The binder covers a patch of helices and connecting loops on a helix-turn-helix domain protein from Asticcacaulis, where arginines and glutamates lie among leucines and small side chains. That binder is an antibody Fv. Every structure and outcome here is a computed prediction, with nothing measured at the bench.

Target sequence: MDVQALIGWNVSRLRKKAELSQEELALRVEVVAQTYISNLEAGKCNPTAVTLYLIARALSVNVSELFATDGVPLTLTEGPVKIRSGRSGKKTI

Starting design: VH: EVQLVESGGVVVQPGGSLRLSCAASGFTFSSYAMSWVRQAPGKGLEWVSLIYRKKGKAYYADSVKGRFTISRDNSKNSLYLQMSSLRAEDTALYYCASFTGLPGFGIPLGMDVWGKGTTVTVSS VL: DIQMTQSPSSLSASVGDRVTITCQASQVINEFLNWYQQKPGKAPKLLIYDTSNLHTGVPSRFSGSGSGTDFTFTISSLQPEDIATYYCQQEYNFRYTFGPGTKVDIK

The predicted pose of the binder on its target:
């Protein structure tokens, strides 16, 4: 399970469904820049719960949809949980 | 006192142009998204347009897209609606409204401060 | 644009009655629905945001519920000052649509 990549995949999908650019989504969330959205969608971020809530509201979805697994590539949901360091953390796998 | 005051509504001919203004006072205007909402005589509310507090990103109802332009001047605490190619169905009372929401976040949560409106009549 | 419908278009009830108004969206809008009150000759007033949250200063006799496409607004005990037209309004994807309104009178 690659949770950060799963969140990124869902944010990208939901943003495109809403017909938003990454810049427009960042404008709605405001506390993040467009580059943060780009990195988030690439699976490079471990966002806070508040950041996830604000992103979900900006996308007009429930926060649970950011973790949806339906239609997601099996490479994101298979195997042990992956933890990517955004800064100085260690991979457990 | 929190207040929104619209002005500029007049009688105008079809195909004409008109600019509406909304003056804000009693709150930090630059911290809130703003909207125009209209109400034709004896009819319900119709959302017209929304503008973000930063960068002037704007959204429009399909009925006015391409004909109306919303803008704001945060240094003057003012919201504007430039209307062109006016039609009889644009006849309405035009309200200026401010969104509620968390200060410092660009996410509106409904329109909680409204002006009294300014009347636009499109008539030959 | 998302179409909104309201039922009934008008109603007449006695003081103290429970009043229920329904609102339906043409597509799923999750919980992103607000309710407004407009008294004759006045600007609209926000009552409820995000389906069920009372706006500051709104009496507790007003409530909202629903999700997806079907939403309900309730006045638990109608008061004389509640004579108004009530509008639902969706805010899905920051493109707004009002319902046609429900006129509430005292008989």
């Amino acid at each position: 399970m690659d949770v950060q990549a799963l969140i990124g995949w869902n944010v990208s999908r939901l943003r495109k469904k809403a017909e938003l650019s990454q810049e427009e989504l960042a404008l709605r969330v405001e506390v993040v820049a467009q580059t943060y959205i780009s990195n988030l969608e690439a699976g490079k971020c471990n966002p806070t719960a508040v950041t996830l809530y604000l992103i979900a509201r900006a996308l007009s979805v429930n926060v649970s949809e950011l973790f949806a697994t339906d239609g997601v590539p099996l490479t994101l949901t298979e195997g042990p949980v992956k933890i990517r360091s955004g800064r100085s953390g260690k991979k457990t796998i | 006192e929190v207040q929104l005051v619209e002005s500029g509504g007049v009688v105008v001919q079809p195909g004409g142009s008109l600019r509406l203004s909304c003056a804000a006072s009693g709150f930090t205007f630059s911290s809130y998204a703003m909207s125009w909402v209209r109400q034709a005589p004896g009819k319900g509310l119709e959302w017209v347009s929304l503008i973000y507090r930063k960068k002037g990103k704007a959204y429009y109802a399909d009925s006015v897209k391409g004909r109306f332009t919303i803008s704001r001047d945060n240094s003057k605490n003012s919201l504007y609606l430039q209307m062109s190619s006016l039609r009889a169905e644009d006849t309405a009372l035009y309200y200026c409204a401010s969104f509620t929401g968390l200060p410092g976040f660009g996410i509106p949560l409904g329109m909680d401060v409204w002006g009294k409106g300014t009347t636009v009549t499109v008539s030959s | 644009d998302i179409q909104m419908t309201q039922s009934p278009s008008s109603l007449s009830a006695s003081v103290g009655d429970r009043v229920t108004i329904t609102c339906q969206a043409s597509q799923v809008i999750n919980e992103f629905l607000n309710w407004y009150q407009q008294k004759p000759g006045k600007a609209p007033k926000l009552l409820i945001y995000d389906t069920s949250n009372l706006h500051t200063g709104v009496p507790s006799r007003f409530s909202g519920s629903g999700s997806g496409t079907d939403f309900t607004f309730t006045i638990s005990s109608l008061q004389p000052e509640d004579i108004a037209t009530y509008y639902c309004q969706q805010e899905y994807n920051f493109r707004y649509t009002f319902g046609p309104g429900t006129k509430v009178d005292i008989k």

H: and L: mark the binder's heavy and light chains, and unprefixed residues belong to the target. Numbering runs sequentially along each chain. Each round mutates the template, the best design so far.

## Round 1: A tyrosine in CDR-L3

Which binds more strongly, L:Y92H or the template? The template, by a wide predicted margin. L:Tyr92 rests against Ser60, whereas the histidine variant has no reliable placement on the target. A smaller, more polar ring may cover this loop poorly.

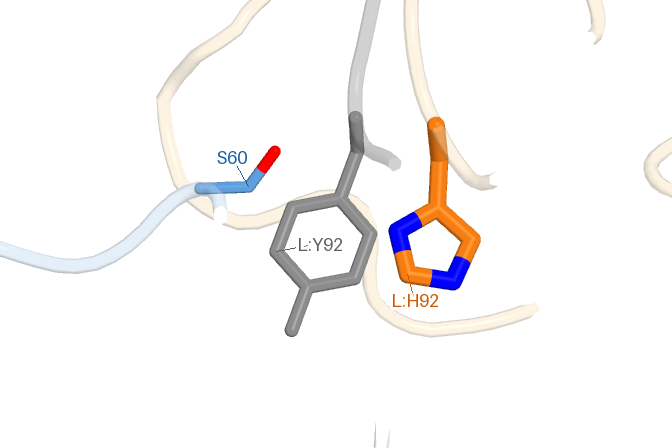
L:Y92H beside Ser60, with the old side chain gray, the new one orange and the target's residues blue. Each close-up shows one of several predicted models, with close polar atoms joined by dashes; the discussion ignores those that don't recur across predictions.

## Round 2: Two rings and a glycine

How would the binder fare with H:Y59N/H:G106I/L:F94K? Likely far worse. In the template, H:Tyr59 hydrogen-bonds to Arg28, L:Phe94 lies against Arg28 and Ala58, and the H:Gly106 backbone bonds to Glu30. No convincing complex emerges afterward. Lysine might repel Arg28, but the three effects cannot be separated.

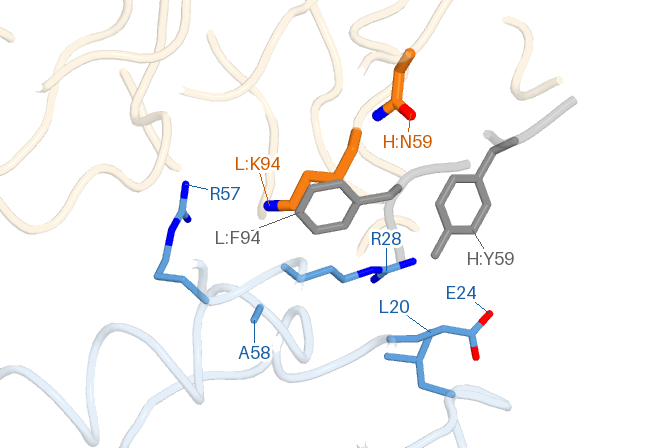
L:F94K and H:Y59N with Glu24, Arg28 and Ala58.

## Round 3: Two leucines and a proline

How does H:Y52L/H:I107L/L:N93P alter the interaction? It is predicted to be greatly diminished. Beforehand, H:Tyr52 meets Leu27 and Arg28, H:Ile107 meets Leu54 and Arg57, and L:Asn93 hydrogen-bonds to Arg28 and Ser60. The variant's position is uncertain. Proline, lacking both the side-chain amide and a backbone NH, is a plausible suspect.

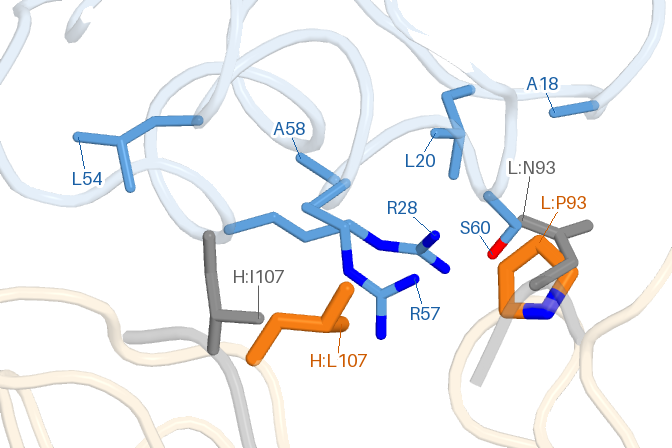
H:I107L and L:N93P with Arg28, Leu54, Arg57 and Ser60.

## Round 4: Threonine beside Arg57

With H:L109T, is binding tightened or loosened? Seemingly neither, in the prediction, so the template stays. Leucine and threonine both lean on Arg57 from this CDR-H3 position, suggesting some freedom in size and polarity.

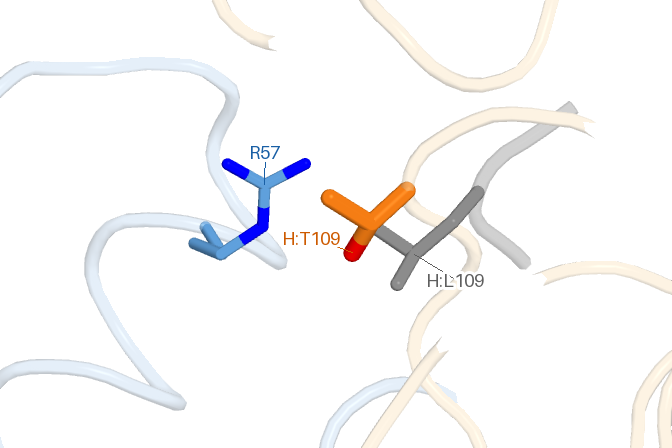
H:L109T next to Arg57.

## Round 5: Aspartate in CDR-H2

Would H:Y52D tighten or loosen the grip? It is expected to loosen it. The tyrosine ring sits against Leu27 and Arg28, while the aspartate variant cannot be placed with confidence. An acid near arginine sounds attractive, but this spot may instead present the nonpolar parts of those side chains.

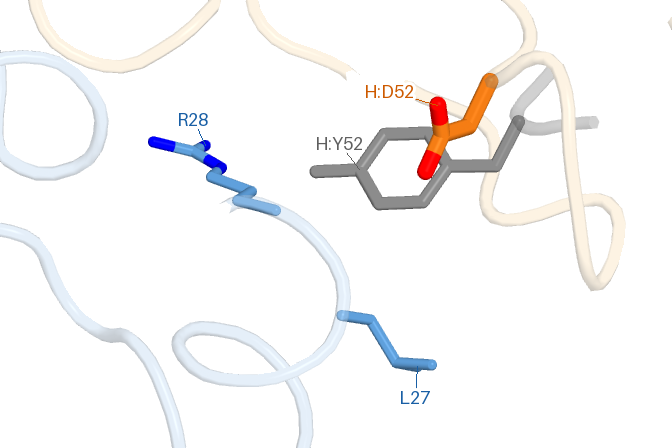
H:Y52D beside Leu27 and Arg28.

## Round 6: Leucine in CDR-H2

Between H:Y52L and the template, which binds more strongly? The variant is predicted to be stronger and becomes the template. Leucine only grazes Leu27 and Arg28, where tyrosine makes fuller contact, so contacts alone do not explain the gain. A compact nonpolar group may fit more easily than a ring or a charge. Suspicion for round 3 now falls on its other mutations.

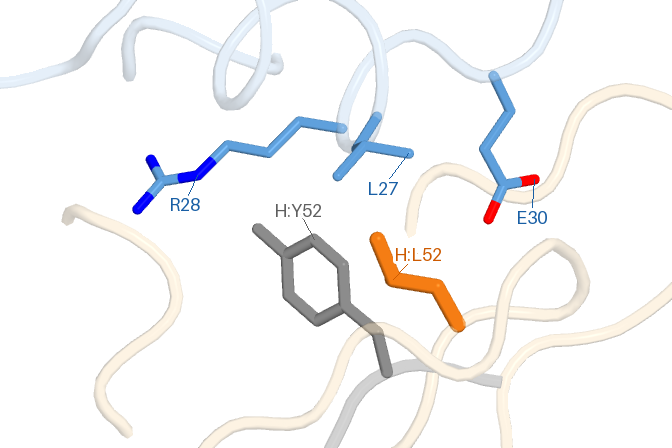
H:Y52L with Leu27, Arg28 and Glu30.

## Round 7: Two phenylalanines

Were the binder to carry H:F105D/L:F32L, how would it fare? Likely worse than the template. H:Phe105 covers the hydrophobic Val31 and Leu54, but aspartate finds no lasting partner. L:Phe32 spans Arg57, Ser60 and Val61, while leucine reaches only Ser60. Glu30 also trades a bond with the H:Gly106 backbone for one with that of H:Lys54. Lost nonpolar packing is a reasonable explanation.

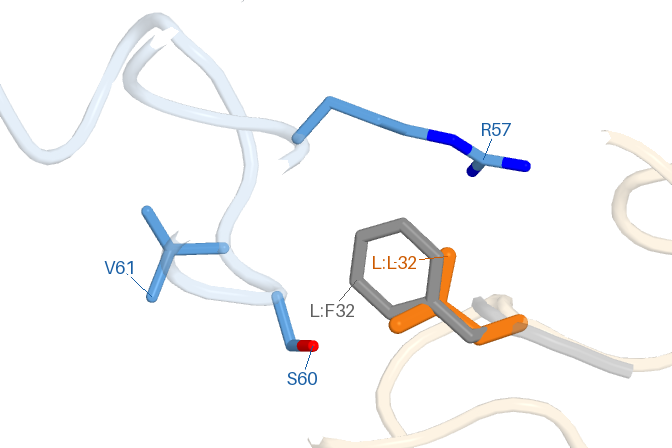
L:F32L with Arg57, Ser60 and Val61.

## Round 8: Across the light-chain loops

What does L:F32L/L:D50G/L:F94Y do to the interaction? It leaves predicted binding about the same, and the template stays. L:Leu32 again reaches only Ser60, and L:Tyr94 keeps Arg28 but drops Ala58. Arg57 loses its salt bridges to L:Asp50 and L:Glu91, while L:Asn93 gains a hydrogen bond to the Ala18 backbone.

Exposed salt bridges often contribute little because water competes for the charges. The result also points toward H:F105D as the trouble in round 7, though compensation here is possible.

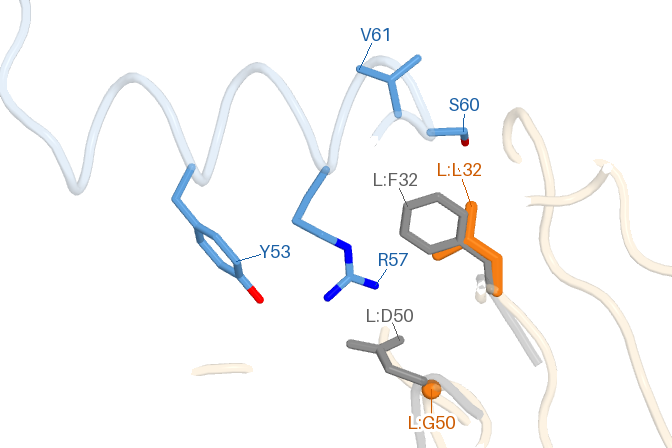
L:F32L and L:D50G with Tyr53, Arg57, Ser60 and Val61.

## Round 9: Arginine and isoleucine in CDR-H3

With H:G101R/H:L109I, is binding tightened or loosened? Tightened, by the look of the prediction, and both mutations carry forward. H:Arg101, like the glycine it replaces, has no persistent target contact, and H:Ile109 keeps leucine's contact with Arg57. Elsewhere, H:Leu102 settles against Tyr53 and L:Asn93 bonds to the Ala18 backbone. The benefit may come through loop shape, and neither mutation can claim it alone.

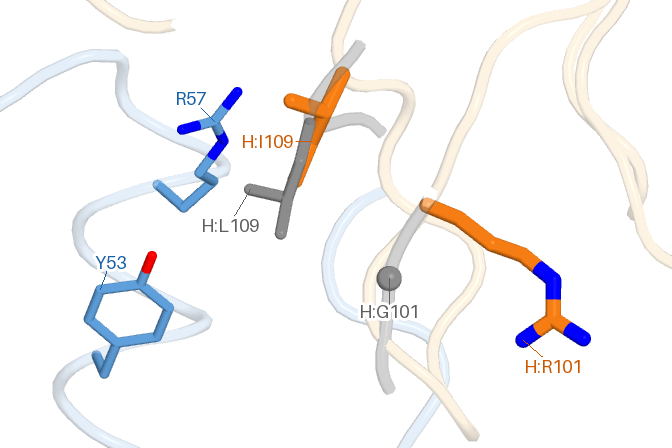
H:G101R and H:L109I with Tyr53 and Arg57.

## Round 10: CDR-H2 and CDR-L1

Would H:K57Y/L:N30F/L:F32D tighten or loosen the grip? Loosen it sharply, as modelled, with no dependable pose. The mutations remove H:Lys57's salt bridge to Glu24, L:Asn30's hydrogen bond to the Ser60 backbone, and the L:Phe32 ring over Arg57, Ser60 and Val61. Any of these losses could contribute.

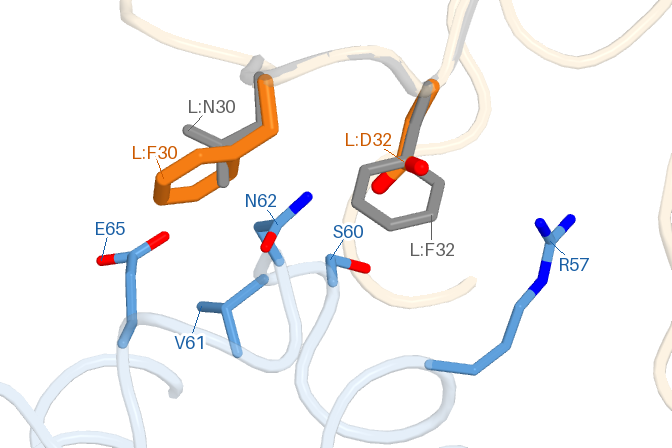
L:N30F and L:F32D, overlaid on the template's pose, with Arg57, Ser60 and Val61.

## Round 11: Three heavy-chain positions

How would a binder carrying H:Y59T/H:G106Y/H:I107N fare? Likely far worse. In the template, H:Tyr59 hydrogen-bonds to Glu24 and Arg28, the H:Gly106 backbone bonds to Glu30, and H:Ile107 presses against Leu54 and Arg57. The variant has no trustworthy placement. As in round 2, shortening the tyrosine or crowding the glycine could hurt, and polar asparagine may also suit Leu54 poorly.

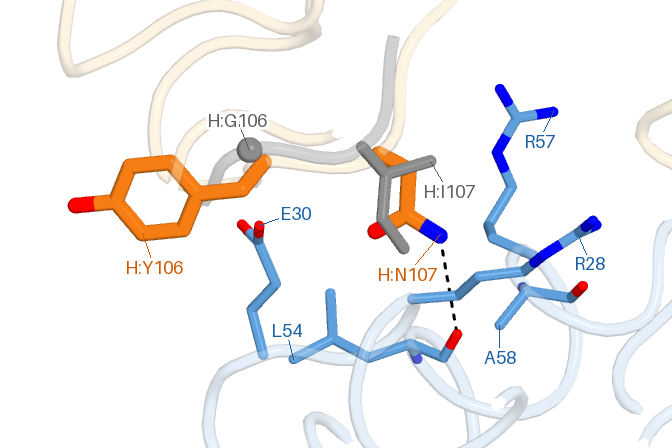
H:G106Y and H:I107N with Glu30, Leu54 and Arg57.

## Round 12: Two asparagines

How does L:N30Y/L:N93P change the interaction? The computed interaction is greatly diminished. L:Tyr30 exchanges asparagine's bond to the Ser60 backbone for packing against Val61, Asn62 and Glu65. L:Pro93 gives up hydrogen bonds to Ala18, Arg28 and Ser60 and merely brushes the surface. H:Tyr59 also loses Arg28, although L:Phe94 picks up Leu20. The added packing apparently cannot repay the lost bonds.

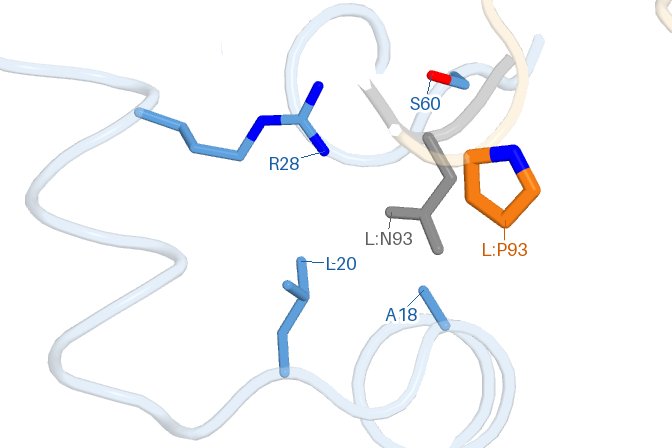
L:N93P with Ala18, Leu20, Arg28 and Ser60.

## Round 13: Two aspartates and a tyrosine

With H:A33D/H:P108D/L:N30Y, is binding tightened or loosened? Tightened, according to the prediction, and this becomes the template. H:Ala33 in CDR-H1 has no stable contact and H:Pro108 in CDR-H3 only skims Arg57, but both aspartates form salt bridges with Arg28. L:Tyr30 gives up the Ser60 bond and lies against Asn62 and Glu65.

The binder also shifts: H:Arg53 and H:Lys54 leave Glu30, H:Lys57 moves its packing from Glu24 to Glu19, and H:Lys55 takes up Glu24. Pairing Arg28 with acids plausibly helps, even with the positive H:Arg53 now nearby, but no mutation is tested alone.

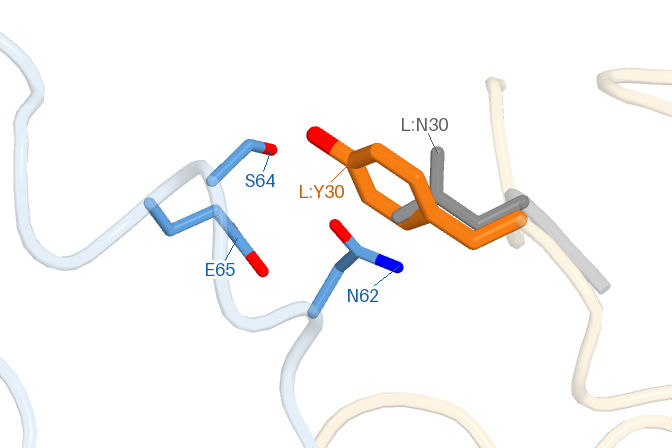
L:N30Y with Asn62, Ser64 and Glu65, with both binders overlaid in the variant's pose.

## Round 14: Leucine in CDR-L3

Would L:Y92L tighten or loosen the grip? Neither is expected, so tyrosine stays. L:Tyr92 now sits against Val61 and Glu65 and hydrogen-bonds to the latter. Leucine only skims Ser60, Val61 and Asn62, and other light-chain contacts with Glu65, Asn62 and Arg28 lapse. The contacts do not explain this tolerance. Histidine's very different result in round 1 could reflect its polarity or the earlier pose.

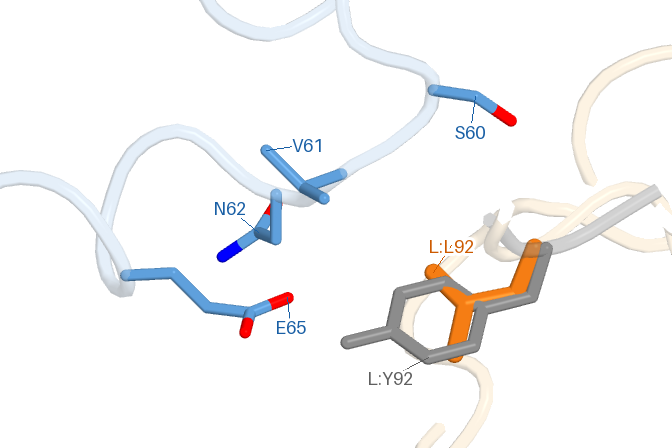
L:Y92L with Ser60, Val61, Asn62 and Glu65.

## Round 15: Glutamate in CDR-L1

Which holds the target more strongly, L:F32E or the template? The template, as computed. L:Phe32 stretches across Arg57, Ser60, Val61 and Asn62, whereas glutamate makes only glancing contact with Arg57 and Val61 and forms no salt bridge. Given leucine's tolerance within round 8, nonpolar character may matter more here than the ring itself.

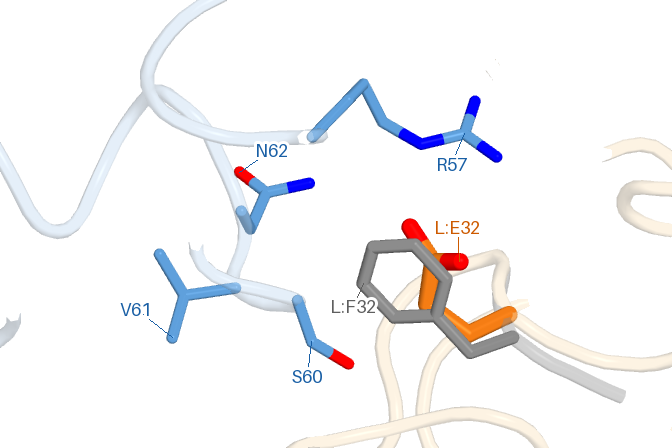
L:F32E with Arg57, Ser60, Val61 and Asn62.

## Round 16: Both CDR3 loops

Were the binder to carry H:D108F/L:N93P, how would it fare? Likely far worse. H:Phe108 loses aspartate's salt bridge and hardly engages Arg28 or Arg57. L:Pro93 loses asparagine's backbone hydrogen bonds to Ser60, just brushing it and Leu59. Both losses plausibly matter.

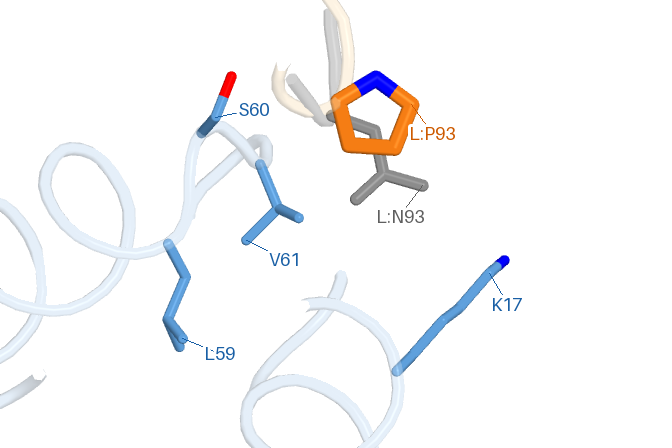
L:N93P with Lys17, Leu59, Ser60 and Val61.

## What this target asks of a binder

The best design comes from round 13 and carries H:A33D/H:Y52L/H:G101R/H:P108D/H:L109I/L:N30Y. It is predicted to bind far better than the start, with moderate confidence in its interface.

Final design: VH: EVQLVESGGVVVQPGGSLRLSCAASGFTFSSYDMSWVRQAPGKGLEWVSLILRKKGKAYYADSVKGRFTISRDNSKNSLYLQMSSLRAEDTALYYCASFTRLPGFGIDIGMDVWGKGTTVTVSS VL: DIQMTQSPSSLSASVGDRVTITCQASQVIYEFLNWYQQKPGKAPKLLIYDTSNLHTGVPSRFSGSGSGTDFTFTISSLQPEDIATYYCQQEYNFRYTFGPGTKVDIK

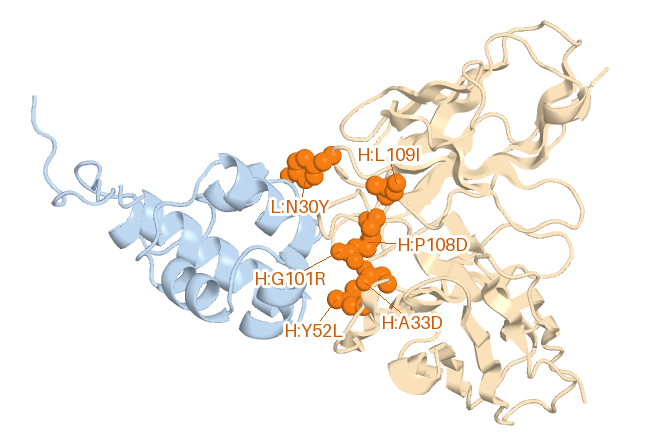
The final complex, with the target pale blue, the binder pale orange and side chains that differ from the start as orange spheres.

The predictions favor a design that meets Arg28 with acids at H:33 and H:108 and a compact hydrophobe at H:52, where leucine is the only gain traced to a single mutation. Around these, H:Arg101 now pairs with Glu30 and H:Lys57 with Glu19.

They also favor nonpolar cover over Leu54, Arg57 and the following loop, supplied by H:Phe105, H:Ile107 and L:Phe32. Ser60 takes hydrogen bonds from the CDR-L3 backbone around L:Asn93, while L:Tyr30 extends the packing to Asn62 and Glu65. H:109 looks permissive, L:92 accepts leucine in the final pose, and the salt bridges to Arg57 appear dispensable in one combination.

The predictions argue against acids at H:52 and L:32, and probably at H:105: a nearby arginine does not guarantee a salt bridge. Proline at L:93 and bulky replacements for H:Gly106 also look best avoided, since every variant carrying them fares far worse, though always alongside other mutations.